# Editing a minibinder against a fungal CutC homolog

The target is the copper homeostasis protein CutC homolog from Sclerotiniaceae, possibly just one domain of it. The starting design is a 70-residue minibinder of helices and strands, and it has no reliable placement on the target.

Target sequence: MSPHPNTLHLEIATFTRSSALLALKSGAQRIELCSHKDKDGLTPDVQDFLGVSSAAEVFRSGAREYDGGLGEESQGEEELGKVDRDDKERVDGSLTVSFPKEINVMVRPIDNSCPGPGPNEDFRVGDEVFERMKEEIRRFRSLGASGFVFGILKDSDVDVSGGNVKRGLIIDKERCAELIKIAREGKHGENVRCTFHRAFDRIDVSRMEEQLEILITLNFTSLLTSGGAISAIQGIPQIAKLVRQAAGRIDIIVGGGVRSENLEGLMMGTGAGWFHSSAVTGEGENVDGHEVRSLREMLGRV

Starting binder: MVRLRLSRPIVLSFLQAVRAVNPFPDDDQVRVGNPDPDDDWVEVTIDDDLFDQVLRDEYGIDPDDARRRR

Predicted structure:
């Protein structure tokens, strides 16, 4: 059984600015910012990113600086204006309303030639869509984004298992490496998070071990997976196996139908440190703030 | 007055939110510091009441939640 990390973390997928702001208010530690829930998450609107990002910065900056009671004294001329990393750590331990530390931007342009979400989606992209993905990453980096979510697959050159004529999907490591390079260009680029999303779950389970090592070699920060199953609950054994194999070299994010009703089983069974939910409990795409708070509270009991 | 340290890409978005609440704020209400070319951050100072109204009206954040850490 893999040891639990000391702290368990909550990522909330959101599809509108108002849901992202509500998830931020309700205790999420990371927002995966998307648009178009009906298409399973596309690249968000730039103005929605700016609104969510500015809220996180404004609230964090105002809440921290004035706790010390010394705000009347002018700062010395030699103060460099750097962000104090130690203050960021004090914000994370509370179950009260807090801002998330991190916003990750989905990079998934609309592609009318794609069959859409579902069992037939293969996450292969044409050259024009790939160029647009690169442009999107550059644009959001220039706007201050420090985290991205993407995933590109391609056909395997050889299917050696079983001799069937089935297409095997593997990570397009050359294109993913190029996206990572672009995401990490420029000032502070080495710290930009890159998450491979649930395209990984389209990879045959028998290949997941080798493909996980590819993600690690490419220096992805995280992998979002259900273990290849329709839901994370059904995928617990495979997710646990991936967590043990990763051994802390990449964060495994448990996703696929994660809700407060099933979270305890996922925590006990996977050994993962990150849990991903849309926290939608009704019809439509709106996040349920009560659900976000329930998830955060359950993760904090460990 | 509230003093904020905002990254350069965010300053314009914040000022747009401020102007949505008060279209013509004077220097007593909001002031933007000069960015150092080597810093990614800009200091912004803003009147307490205006900041609370911006939090509430533009970001949907209860200002009291921002201050409960005292």
């Amino acid at each position: 059984m893999s040891p639990h990390p000391n702290t368990l973390h909550l990522e909330i997928a959101t599809f509108t600015r108002s849901s992202a702001l509500l998830a931020l208010k309700s205790g999420a530690q990371r927002i995966e910012l998307c648009s178009h829930k009906d298409k399973d998450g596309l690249t968000p609107d730039v103005q929605d990113f700016l609104g969510v990002s500015s809220a996180a910065e404004v609230f964090r900056s105002g809440a921290r600086e004035y706790d010390g009671g010394l705000g009347e004294e002018s700062q010395g001329e030699e103060e460099l204006g750097k962000v104090d990393r130690d203050d960021k750590e004090r914000v994370d331990g509370s179950l009260t309303v807090s801002f998330p530390k991190e916003i990750n931007v989905m990079v998934r342009p609309i592609d009318n030639s794609c069959p859409g979400p579902g069992p037939n989606e293969d996450f292969r992209v044409g050259d024009e869509v790939f160029e647009r993905m690169k442009e999107e990453i550059r644009r959001f980096r220039s706007l201050g984004a420090s985290g991205f979510v993407f995933g590109i697959l391609k056909d395997s050159d050889v299917d050696v298992s079983g001799g069937n004529v089935k297409r095997g999907l593997i990570i397009d490591k050359e294109r993913c490496a190029e996206l990572i390079k672009i995401a990490r260009e420029g000032k502070h680029g080495e710290n930009v998070r890159c998450t491979f999303h649930r395209a990984f779950d389209r990879i045959d389970v028998s290949r997941m071990e080798e493909q996980l090592e590819i993600l690690i070699t490419l220096n992805f920060t995280s992998l979002l997976t259900s273990g290849g199953a329709i839901s994370a609950i059904q995928g617990i054994p495979q997710i646990a196996k991936l967590v043990r194999q990763a051994a802390g070299r990449i964060d495994i994010i448990v996703g696929g139908g994660v809700r407060s009703e099933n979270l305890e089983g996922l925590m006990m069974g996977t050994g993962a440190g990150w849990f991903h939910s849309s926290a939608v409990t009704g019809e439509g795409e709106n996040v349920d703030g009560h659900e976000v708070r329930s998830l955060r509270e359950m993760l904090g009991r460990v | 007055m509230v003093r904020l340290r905002l990254s350069r890409p965010i300053v314009l978005s914040f000022l747009q939110a401020v102007r949505a609440v008060n279209p013509f704020p004077d220097d007593d209400q909001v002031r933007v510091g000069n960015p150092d070319p080597d810093d990614d951050w800009v200091e912004v100072t803003i009147d307490d009441d205006l900041f609370d109204q911006v939090l509430r009206d533009e970001y949907g954040i209860d200002p009291d939640d921002a201050r409960r850490r005292r």

Every structure and effect described here comes from computation rather than measurement. Each round edits the template, meaning the best design so far, and is compared with it.

## Round 1: L4V

L4V leaves the ranking about where it is. It shortens a hydrophobic side chain in the binder's first strand, but neither version docks convincingly, so there are no contacts to compare. The template keeps leucine.

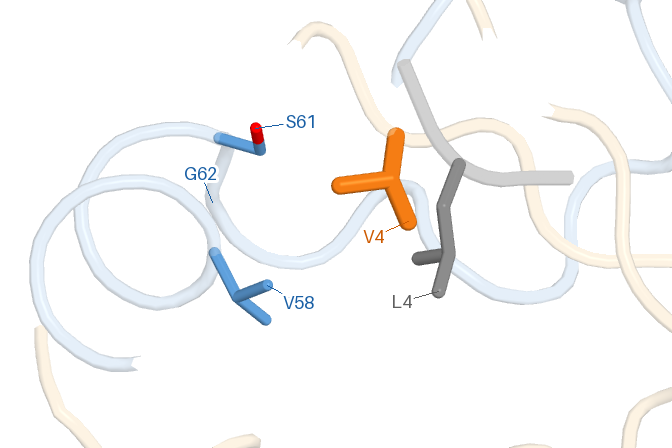
L4V near target V58, S61 and G62, with the old side chain in gray, the new one in orange and target residues in blue. Dashes in these pictures mark polar contacts in a single prediction; the discussion ignores those that don't recur across predictions.

## Round 2: W41D

W41D ranks about level with the template and is set aside. A large aromatic in the binder's third strand becomes a small acid, which finds no consistent partner on the target.

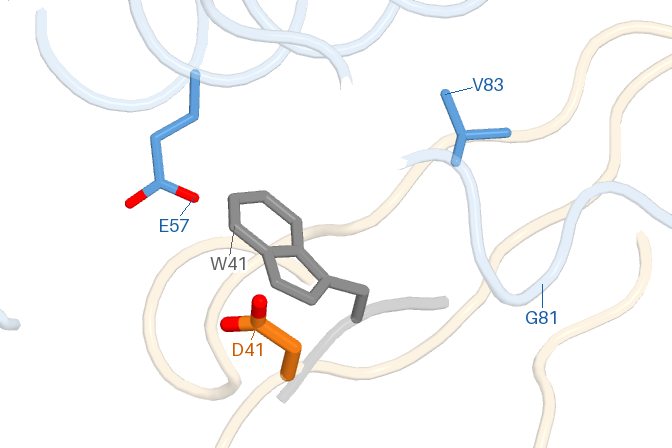
W41D with target E57, G81 and V83.

## Round 3: R69H

R69H makes no real difference to the ranking. The histidine, in the binder's C-terminal tail, only grazes target G68, and arginine stays.

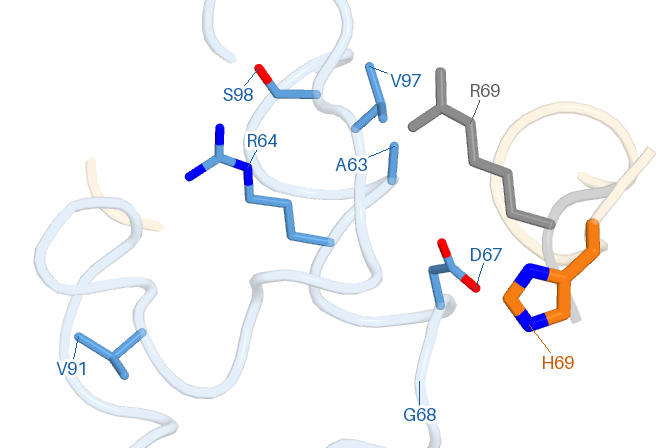
R69H with target residues including D67, G68 and V97.

## Round 4: Y59F

With Y59F, predicted binding is essentially unchanged. Stripped of its hydroxyl, this ring in the binder's second helix lies against target S54, A55 and V58. That is a plausible home for an aromatic, but it brings no advantage over the unplaced template, so tyrosine remains.

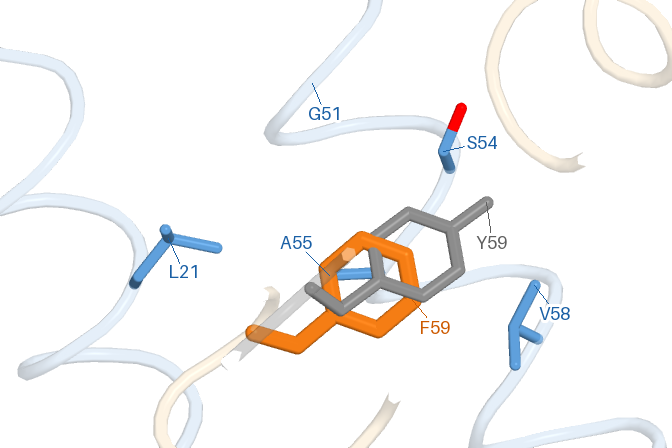
Y59F with target residues including S54, A55 and V58.

## Round 5: D65N

D65N ranks much like the template and is dropped. Removing this negative charge from the binder's third helix leaves the docking as uncertain as before.

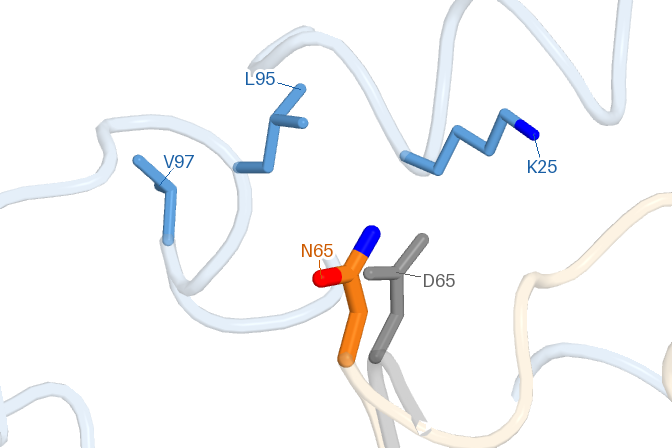
D65N with target K25, L95 and V97.

## Round 6: D40R

The ranking holds steady with D40R. Reversing the charge in this binder loop also yields no dependable placement, and the template is unchanged.

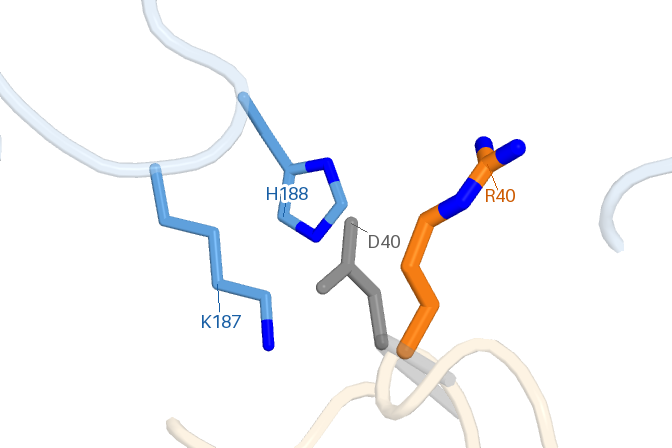
D40R with target K187 and H188.

## Round 7: A66L

A66L is predicted to improve binding and is carried forward. The alanine version has no settled placement, whereas leucine reaches from the binder's third helix to target F59, G62, A63 and Y66.

Glycine and alanine leave room on a helix surface, and the two aromatics offer hydrophobic walls. Leucine probably fills a space that a methyl group cannot, giving the binder an anchor.

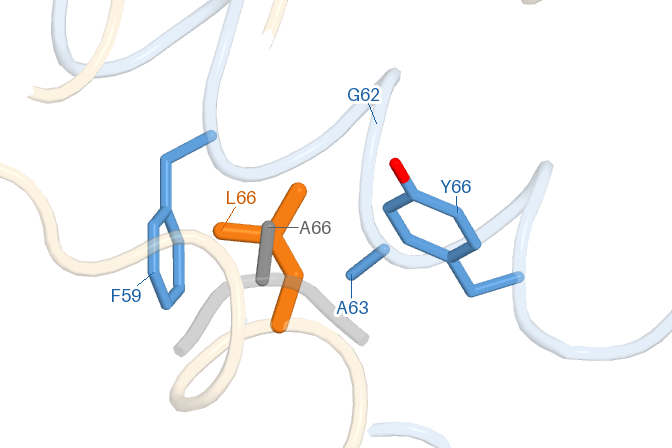
A66L with target F59, G62, A63 and Y66.

## Round 8: F51Y

F51Y ranks worse and is discarded. In the template, this phenylalanine in the binder's second helix rests on target V58. With tyrosine, the complex no longer has a trustworthy pose.

The only addition is a hydroxyl, which is costly to bury without a hydrogen-bond partner. The likely reading is that this spot needs a fully nonpolar ring, or has no room for another atom.

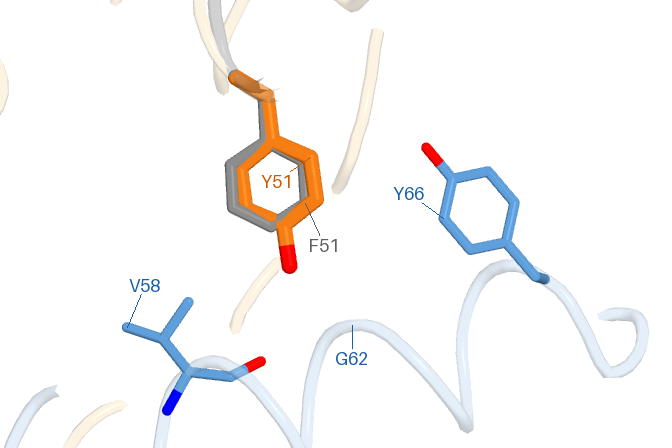
F51Y laid onto the earlier design's pose, with target V58, G62 and Y66.

## Round 9: L6I and L55D

Together, L6I and L55D rank far lower, and neither is kept. Beforehand, binder L6 in the first strand sits against target E57 and V58, while binder L55 in the second helix just brushes target V58. Afterward, the docking is unreliable.

Isoleucine branches closer to the backbone and may fit poorly, while aspartate may put a charge beside a hydrophobic patch or unsettle the binder's own core. The pairing leaves open which edit is responsible.

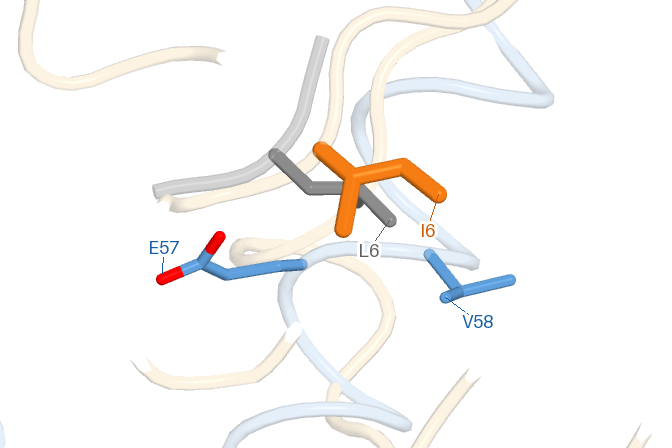
L6I laid onto the earlier design's pose, with target E57 and V58.

## Round 10: R70H

R70H has no appreciable effect on the ranking. Neither side chain at the binder's C-terminus holds a lasting contact with the target, so the template keeps arginine.

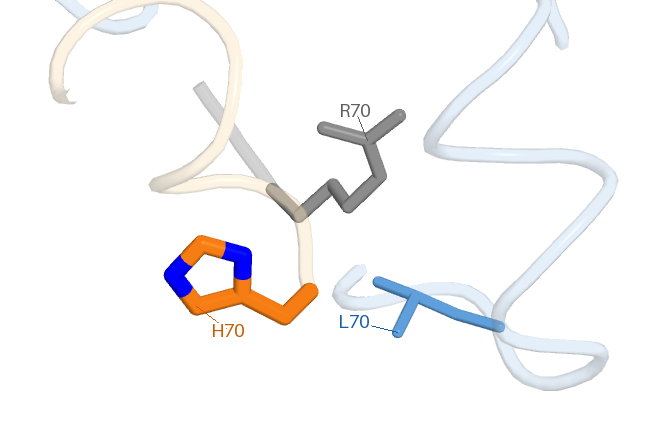
R70H with target L70, the old binder laid onto the new pose.

## Round 11: S13A

S13A ranks higher and joins the template. The serine, in the binder's first helix, hydrogen-bonds to target S54. Alanine gives up that bond and only lightly touches target L50 and S54.

The contacts alone do not explain the gain. Alanine favors helices more than serine does and is easier to bury beside a leucine, which may outweigh a hydrogen bond that water could supply anyway.

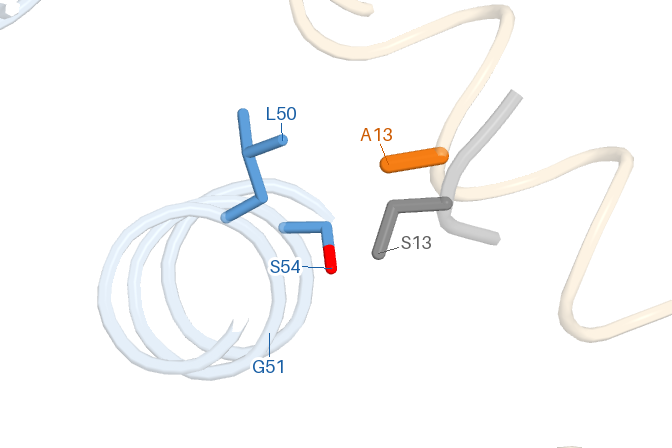
S13A with target L50, G51 and S54.

## Round 12: I10M

The design with I10M is predicted to bind better and becomes the template. Both side chains, again in the binder's first helix, lie against target S53, S54 and E57.

The new contacts are elsewhere. Binder A13 now packs against target L50, binder Q16 hydrogen-bonds to target Q47, and binder D52 hydrogen-bonds to target Y66. Flexible, unbranched methionine may let the helix settle more comfortably than isoleucine does.

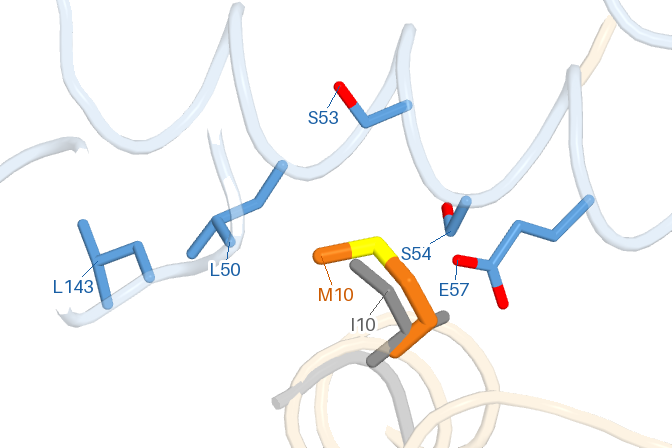
I10M with target L50, S53, S54, E57 and L143.

## Round 13: D52E and I61W

The pair D52E and I61W ranks better, and both edits are carried forward. In the binder's second helix, D52 hydrogen-bonds to target Y66, but the longer glutamate scarcely reaches it. In the following loop, isoleucine contacts target K25 and F59. Tryptophan keeps those partners, adds target L21, L24 and A55, and hydrogen-bonds to the backbone of target L21.

The pose also shifts. Binder P63 comes against target Y66, binder Q16 loses its bond to target Q47, and binder Y59 loses both its bond and its packing with target S54.

Tryptophan suits this patch, offering a broad nonpolar face and a ring NH for a backbone carbonyl. It is a plausible source of the gain, but neither edit is tested alone.

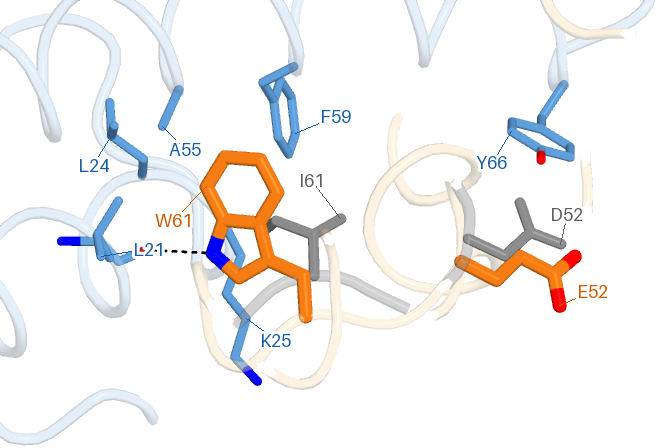
I61W and D52E with target L21, L24, K25, A55, F59 and Y66.

## Round 14: R70Y

R70Y ranks about the same and is not adopted. Where the binder's terminal arginine has no stable partner, tyrosine lies against target G27 and R296, and binder P9 also meets target L143. Contacts made by a flexible tail may be worth little, consistent with histidine's neutral result here.

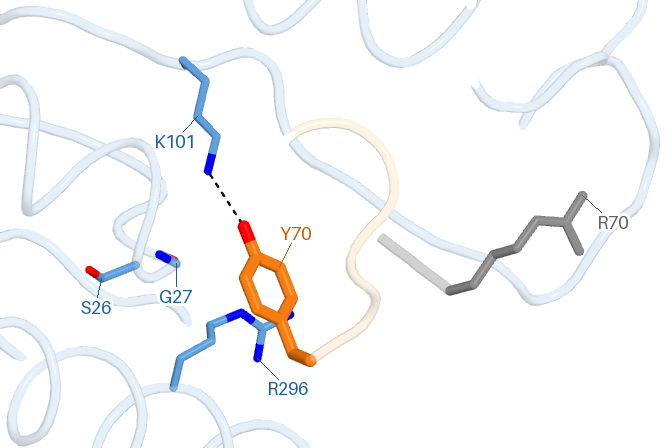
R70Y with target S26, G27, K101 and R296, the old binder laid onto the new pose.

## Round 15: V2H

Predicted binding hardly moves with V2H, so valine stays. Valine in the binder's first strand sits against target E65 and Y66, while histidine makes no persistent contact. The pose shifts, and binder F51, P63 and R67 all lose their packing with target Y66. These particular contacts appear dispensable, though the shift may compensate for them.

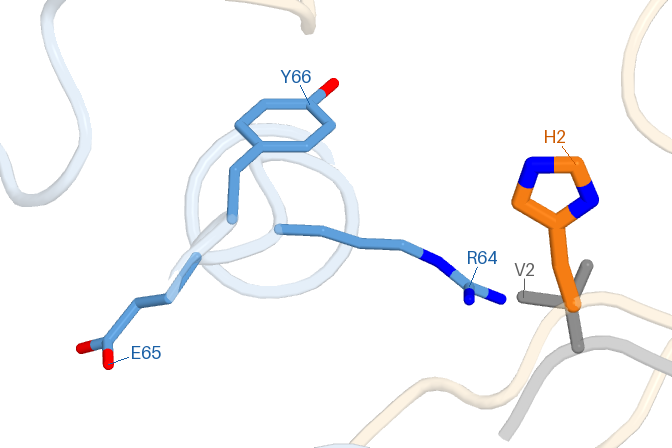
V2H with target R64, E65 and Y66.

## Round 16: W41E

W41E ranks on a par with the template, which keeps tryptophan. The ring only skims target E57 and R60, and glutamate holds no regular contact. As the pose shifts, binder P9 gains target L143 and binder P63 loses target Y66. As with aspartate earlier, the position seems peripheral to the interface.

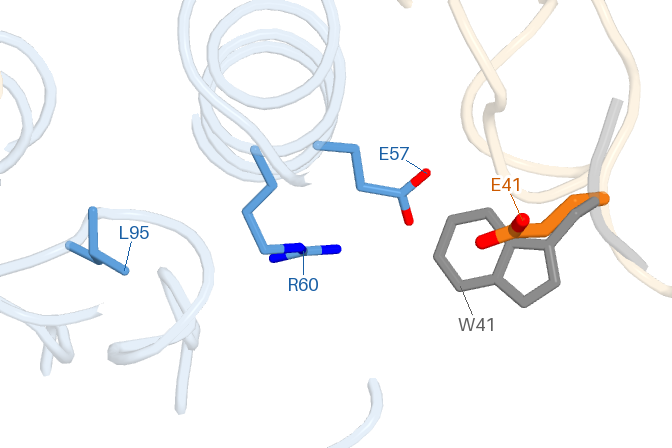
W41E with target E57, R60 and L95.

## What this target wants from a binder

The best design comes from round 13 and carries I10M, S13A, D52E, I61W and A66L. It ranks far better than the start and has a confidently predicted interface.

Final binder: MVRLRLSRPMVLAFLQAVRAVNPFPDDDQVRVGNPDPDDDWVEVTIDDDLFEQVLRDEYGWDPDDLRRRR

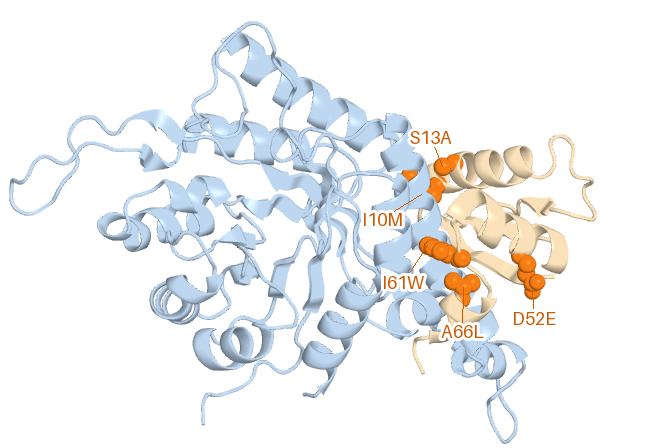
The whole final complex, with the target in pale blue, the binder in pale orange and side chains that differ from the start as orange spheres.

The predictions favor hydrophobic coverage of the target's helical surface from L50 to Y66, extending to L21, L24 and K25. On the binder, that means leucine at 66 against target F59 and G62, flexible methionine at 10, and small, nonpolar alanine at 13. Tryptophan at 61 covers the patch around target L21, although its benefit is seen only alongside D52E. Target V58 is a hub, contacted by binder L6, F14, F51 and Y59.

Polar contacts border this core. Binder R5 and S7 hydrogen-bond to target S61 and E57, respectively, while target K25 bonds to the backbone of binder G60 and forms a salt bridge with binder D65. Binder R68 lies close to the like-charged target R293, a possible liability that remains untested.

The predictions argue against adding a hydroxyl at binder position 51 and against combining L6I with L55D, both of which disturb the residues around target V58. The substitutions tried at binder positions 2, 41 and 70 offer little. Overall, well-fitted nonpolar side chains appear to matter more than preserving every side-chain hydrogen bond.